Engineer: What is the target?

Analyst: It is a cupin type-2 domain-containing protein from Bacteroidia, possibly just one domain of it. The site spans loops and neighbouring strands, with both hydrophobic and charged side chains.

Engineer: The target sequence is: MYTTNHKKAELRPNPFNADVRVLFSDNKIDFLHLELEAGKMLAKVKIDVPAYFYTLEGNPEILVDNEKVIADIDDFQYCPAGSEHCINNPGNTKARILVIKSLD

The starting 76-residue minibinder is: GRVEGDVTLDYDAEKVSDDTRRVRYRLRMKSRNSIEGEATAKRDGDRYTITFSPDQEIDNSAKDVIEEKLNEALRQ

In silico complex, binder last:
């Protein structure tokens, strides 16, 4: 059995200096924990694999292509391969998002 | 060309003049996210000044990474 916590997980370096922690990663799947302080805005990026977003805390703004939602806790979004996406936290509290990417 | 590291820059630089290149780039991240775009690299002494396309939304820290990698590549 493998068990971890985002507080122990390794930081994944990124050009946005975002707090992205690797919960689990192999050649088939990434499980990532994203933490955004209040007001943190990320750049729009293109992704070449499917991604899945699940809100753990706060109210992040999630853009996928031309669609935008303000997510609540336990909300889920599917981001198709080839999409552009952007995850922002325009609110006054911390946001935490589980990000899953299917790599194959 | 390619500049590898924590993030990888793929690029294609076309000479426009003696001191200027037009660059198409793709910054690839381990997260499978990428940023693609165009820029102009103009020689300014022993470095290049990078001008990004004005209609492109790019985070400033991402611009810094792209500029650093392009200078590594083009100053060779």
């Amino acid at each position: 059995m493998y068990t971890t916590n985002h507080k122990k997980a390794e930081l994944r370096p990124n050009p946005f200096n975002a707090d992205v922690r690797v919960l689990f990663s192999d050649n088939k799947i990434d499980f990532l924990h994203l933490e955004l302080e209040a007001g943190k805005m990320l750049a729009k990026v293109k992704i070449d694999v499917p991604a899945y977003f699940y809100t753990l805390e706060g109210n992040p703004e999630i853009l996928v292509d031309n669609e935008k939602v303000i997510a609540d806790i336990d909300d889920f979004q599917y981001c198709p391969a080839g999409s552009e996406h952007c995850i922002n936290n325009p609110g006054n509290t911390k946001a935490r998002i589980l990000v899953i990417k299917s790599l194959d | 060309g390619r500049v590898e590291g924590d993030v990888t820059l793929d690029y294609d630089a076309e000479k426009v003049s003696d001191d200027t290149r037009r660059v198409r780039y793709r910054l690839r991240m381990k997260s499978r996210n990428s940023i693609e775009g165009e820029a102009t690299a103009k020689r300014d002494g022993d470095r290049y000044t990078i001008t990004f396309s004005p209609d492109q939304e790019i985070d400033n820290s991402a611009k810094d990474v792209i500029e650093e990698k392009l200078n590594e590549a083009l100053r060779q």

Analyst: Every structure and outcome here is a computer prediction, not a laboratory measurement. Each candidate is compared with the best design so far, initially the starting one, which has no reliable pose on the target.

Engineer: Should S61G go into the affinity-maturation round?

Analyst: Optional; predicted binding seems unaffected. Glycine removes a hydroxyl from the binder's helix and tends to loosen helices, but neither version docks convincingly, so there are no contacts to compare.

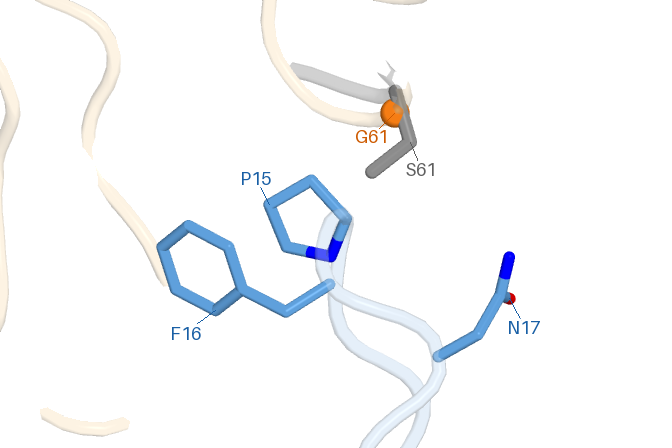
S61G near target P15, F16 and N17, with the old side chain gray, the new one orange and target residues blue. Only one of the repeated predictions is pictured each time, with dashes for its possible hydrogen bonds; the description keeps to bonds found in a majority of the models.

Engineer: Is N33Y a gain or a loss for binding?

Analyst: A predicted loss. It replaces a small amide on the binder's fourth strand with an aromatic ring. Bulk may be the problem, though both poses are too uncertain to show it.

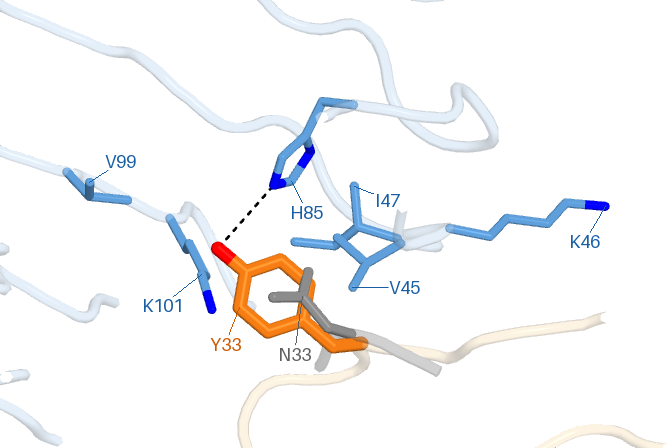
N33Y with target V45, K46, I47 and K101.

Engineer: Does N33V hurt binding?

Analyst: No, predicted binding is essentially unchanged. Valine is compact and suits strands, but the binder's placement remains unresolved.

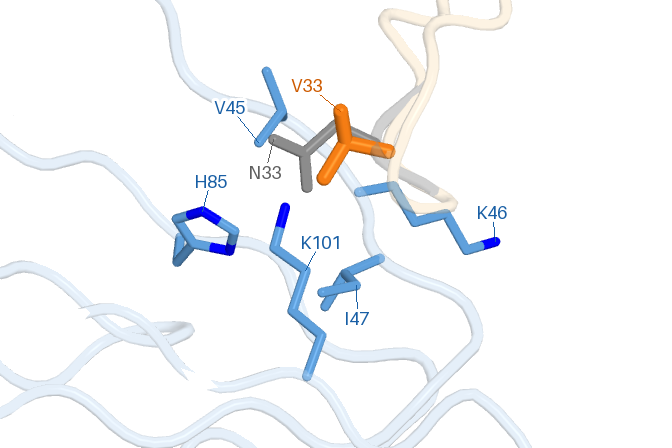
N33V with target V45, K46, I47 and K101.

Engineer: Should V65Q go forward?

Analyst: Optional; modelled binding seems unaffected. This helix position turns from hydrophobic to polar, with no dependable pose before or after.

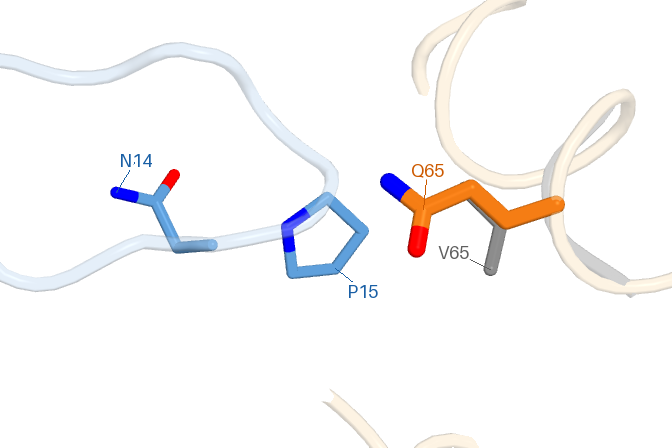
V65Q with target N14 and P15.

Engineer: Is N33Q a gain or a loss?

Analyst: Seemingly neither; the prediction is a wash. Glutamine keeps the amide and lengthens its reach, without settling the binder on the target.

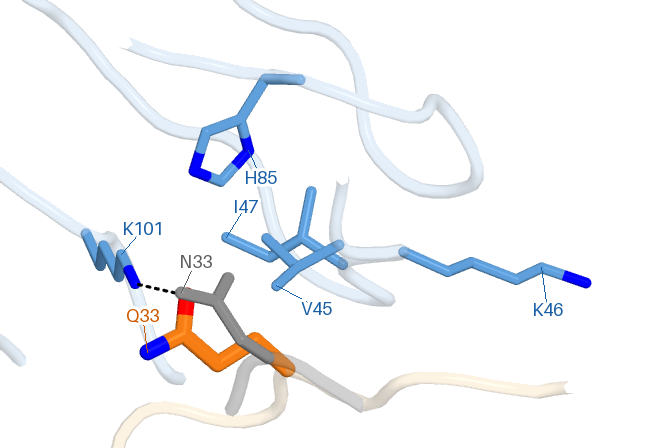
N33Q with target V45, K46, I47 and K101.

Engineer: Does K30V hurt binding?

Analyst: No, computed binding is about the same. The binder's third strand loses a positive charge, and the docking stays uncertain.

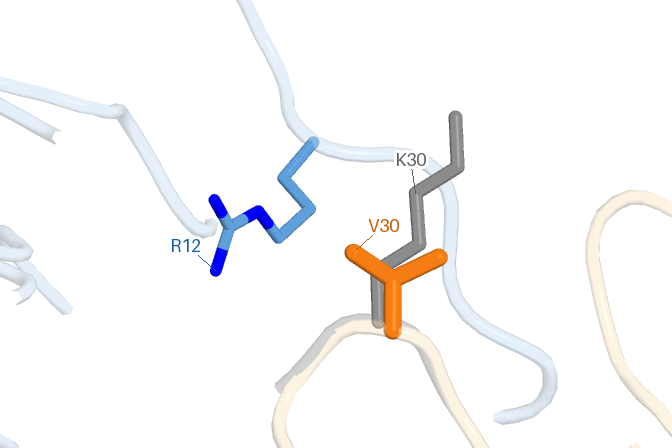
K30V with target R12.

Engineer: Should S31Q go into the maturation round?

Analyst: No; it seems to undermine predicted binding. A longer side chain may fit this binder loop poorly, but there are no trustworthy contacts to test that idea.

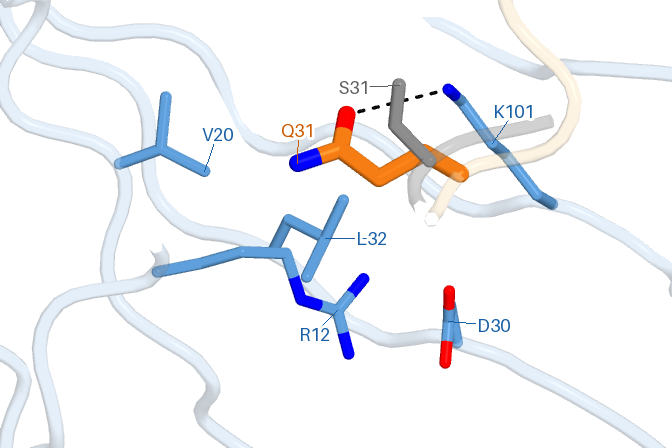
S31Q with target R12, D30 and K101.

Engineer: Is K30A a gain or a loss?

Analyst: Neither, in the prediction. Where the lysine version has no reliable pose, alanine rests against target R12, but that contact brings no clear advantage.

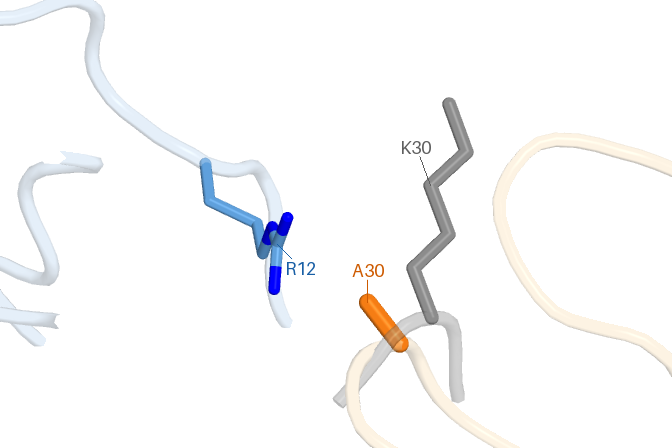
K30A with target R12.

Engineer: Does N33W hurt binding?

Analyst: Yes, it hurts predicted binding, and the pose stays unresolved. Both large aromatics fare worse at this position while valine and glutamine are neutral, which suggests limited room for a ring.

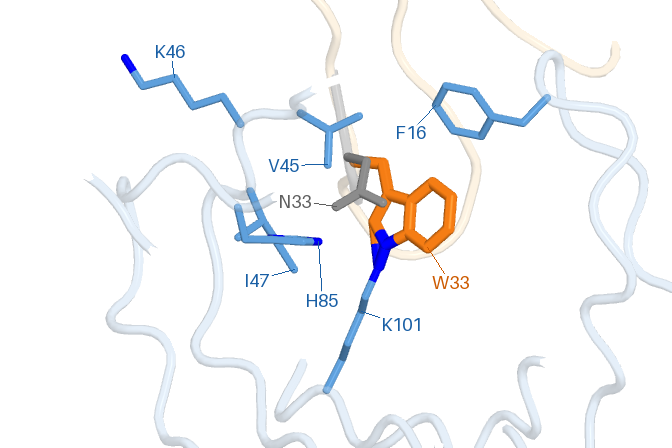
N33W with target F16, V45, K46, I47 and K101.

Engineer: Should V7F go forward?

Analyst: Yes; it seems to boost predicted binding, and this becomes the best design so far. The valine version has no dependable placement, whereas phenylalanine in this binder loop lies against target P13, N14 and P15. Aromatic rings pack well on proline, so the larger surface plausibly anchors the binder. V7F is carried forward.

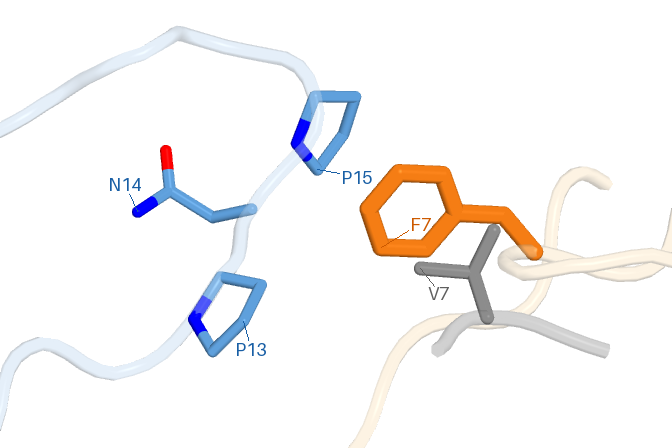
V7F with target P13, N14 and P15.

Engineer: On that background, is S31D a gain or a loss?

Analyst: Seemingly a wash for predicted binding. Binder S31 hydrogen-bonds to target R12 and D30. Aspartate gives up those bonds, packs on R12, and makes a salt bridge and a backbone hydrogen bond with target K101. Binder S34 also gains a hydrogen bond to the backbone of target K46. The new interactions may simply offset the lost ones, and serine stays.

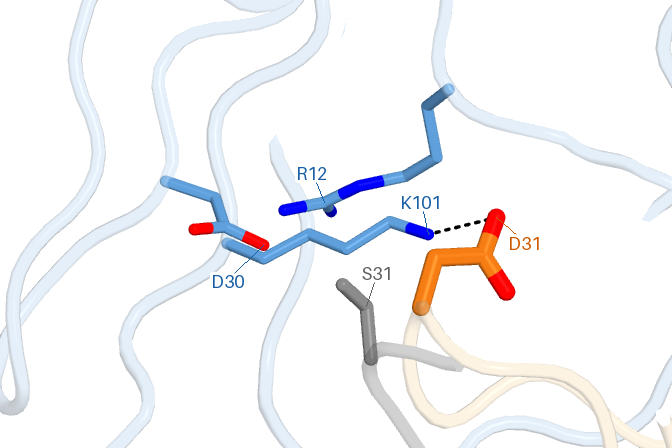
S31D with target R12, D30 and K101.

Engineer: Does S34D hurt binding?

Analyst: Yes, it hurts predicted binding badly. Binder S34, on the fourth strand, makes a backbone-to-backbone hydrogen bond with target K46, and with aspartate the reliable pose disappears. An acid beside a lysine might look attractive, but aspartate is a poor strand former and may disturb the backbone pairing.

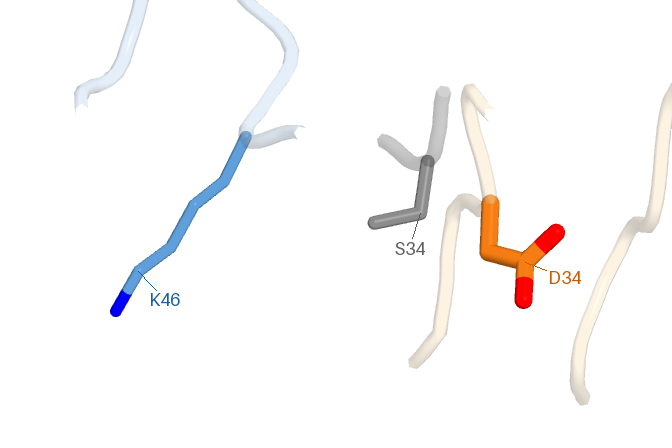
S34D with target K46.

Engineer: Should A62E go into the maturation round?

Analyst: No; it seems to undermine predicted binding severely. Binder A62, in the helix, packs on target P15 and F16 and hydrogen-bonds to P15 through the backbone. With glutamate, the binder no longer docks convincingly. A methyl group suits that close hydrophobic contact, while a longer, charged side chain probably crowds it and is costly to bury.

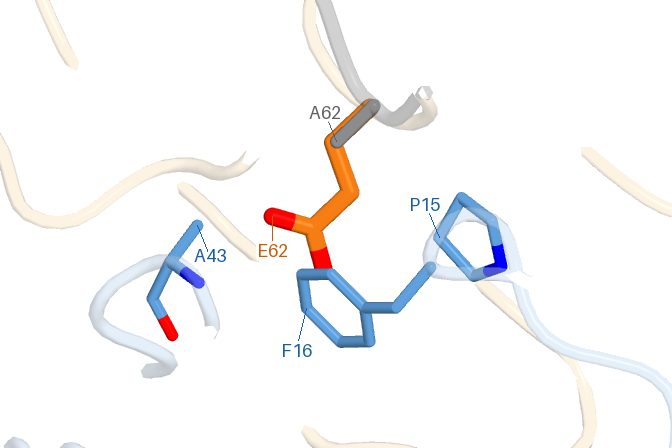
A62E laid onto the earlier design's pose, with target P15, F16 and A43.

Engineer: Is K30G a gain or a loss?

Analyst: Neither; modelled binding holds about level. Binder K30 only grazes target R12, and glycine makes no consistent contact. Binder R32 also loses its salt bridge with target D48, at no evident cost. With valine and alanine neutral too, the side chain at binder position 30 appears to matter little.

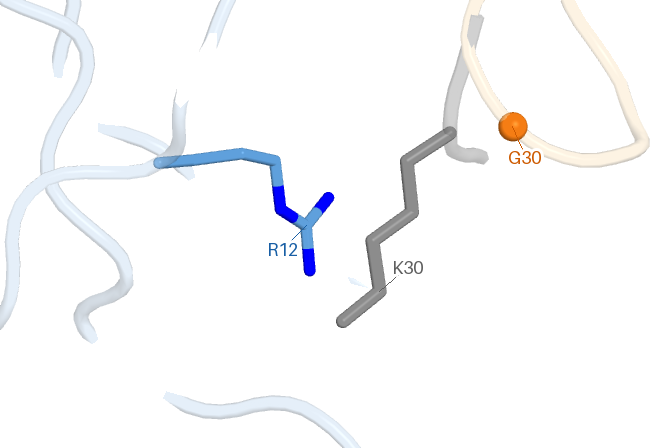
K30G with target R12.

Engineer: Does D59N hurt binding?

Analyst: No, it helps predicted binding, giving a new best design so far. Binder D59, in a loop, packs on target F16 and forms a salt bridge with target K40. Asparagine loses the bridge but keeps the F16 contact, packs on target L42, and hydrogen-bonds to the backbone of target M41. It also pairs backbone to backbone with L42, while binder I58 loses contact with target A43.

Unlike aspartate, asparagine can donate side-chain hydrogen bonds to backbone carbonyls, and a neutral group is easier to place among hydrophobic residues. That probably outweighs the salt bridge. D59N is kept.

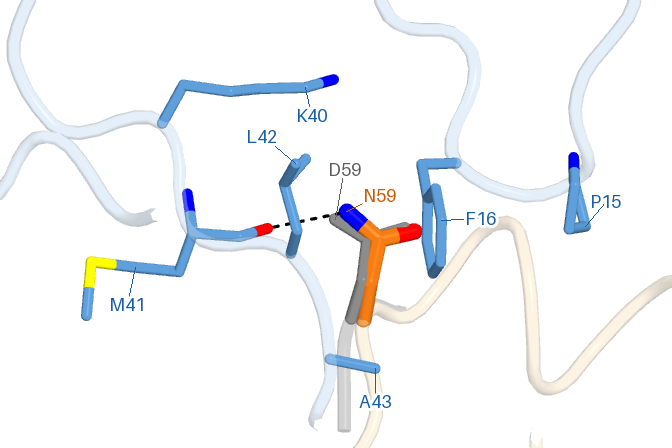
D59N with target F16, K40, M41 and L42.

Engineer: Should E57R go forward?

Analyst: Yes; it seems to boost predicted binding greatly, and it joins the best design so far. Binder E57, in the same loop, only brushes target L42, A43 and K44. Arginine makes a backbone-to-backbone hydrogen bond with K44 and packs on target L63, probably through the nonpolar part of its long side chain.

The surroundings shift too. Binder I35 and I58 now pack on target A43, and binder N59 trades packing on target F16 for a hydrogen bond to its backbone. Binder S61 loses a hydrogen bond to the backbone of target P15, and binder A62 loses contact with F16. The benefit may come from reseating the whole loop, so charge reversal alone cannot be credited.

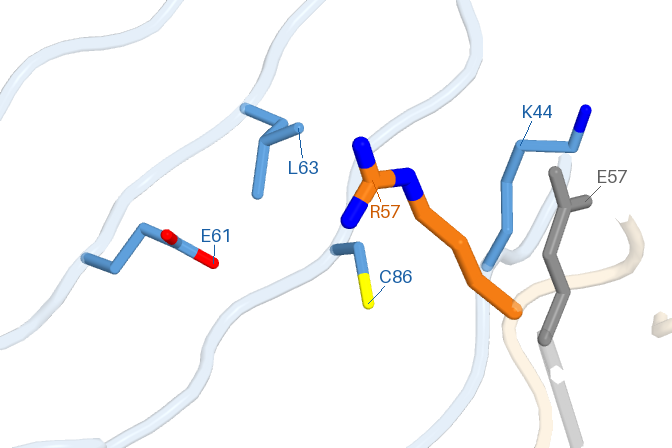
E57R with target K44, E61, L63 and C86.

Engineer: Is N33T a gain or a loss?

Analyst: A predicted gain, and it is kept. Asparagine and threonine both pack on target V45 and hydrogen-bond to target K101, so the contacts do not explain the difference. Threonine may help by combining a strand-friendly branched shape with a hydroxyl. Valine offers only the shape, glutamine only the polarity, and the aromatics are much bulkier. Those candidates come from a background without a reliable pose, however, so the comparison is loose.

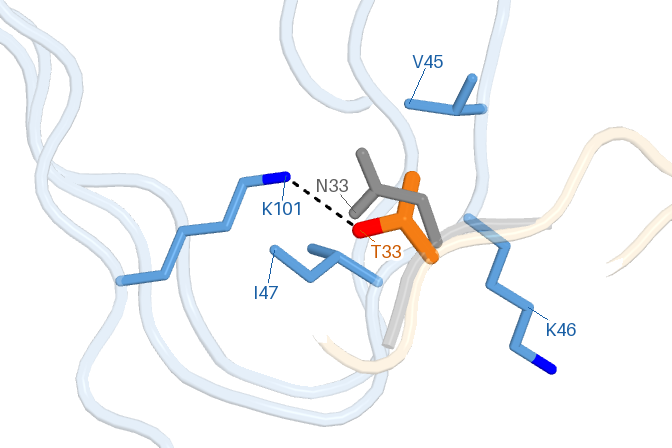
N33T with target V45, K46, I47 and K101.

Engineer: Which design comes out best overall?

Analyst: V7F+N33T+E57R+D59N. It is predicted to bind far better than the starting design, with a confidently modelled interface.

Its sequence is: GRVEGDFTLDYDAEKVSDDTRRVRYRLRMKSRTSIEGEATAKRDGDRYTITFSPDQRINNSAKDVIEEKLNEALRQ

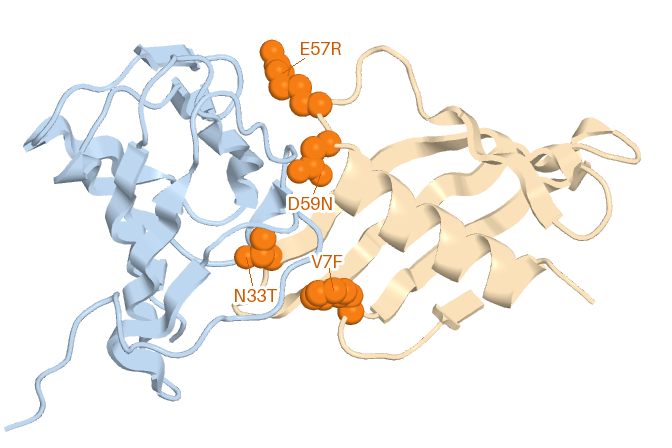
The final complex, with the target pale blue, the binder pale orange and the side chains of V7F+N33T+E57R+D59N as orange spheres.

Engineer: What does this target want from a binder?

Analyst: The predictions favor nonpolar cover for the target loop from P13 to F16. An aromatic at binder position 7 lies along it, binder L27, M29, A62 and V65 gather around target P15, and binder M29, I35 and S61 meet target F16.

They also favor backbone pairing, with binder N59, R57, S34 and R32 bonding to target L42, K44, K46 and D48, respectively. On the binder, position 59 suits a neutral amide that can bond to the target's backbone, and position 57 suits a long arginine reaching target L63 and C86. Position 33 suits a compact, polar threonine beside target V45 and K101. Serine at 31 bonds to target R12 and D30, though aspartate does about as well, and position 30 is tolerant.

The predictions argue most strongly against aspartate at binder position 34 and glutamate at 62. On the less certain starting background, they also disfavor large aromatics at 33 and glutamine at 31. Adding a salt bridge is no guarantee of improvement here; close packing and backbone hydrogen bonds appear to matter more.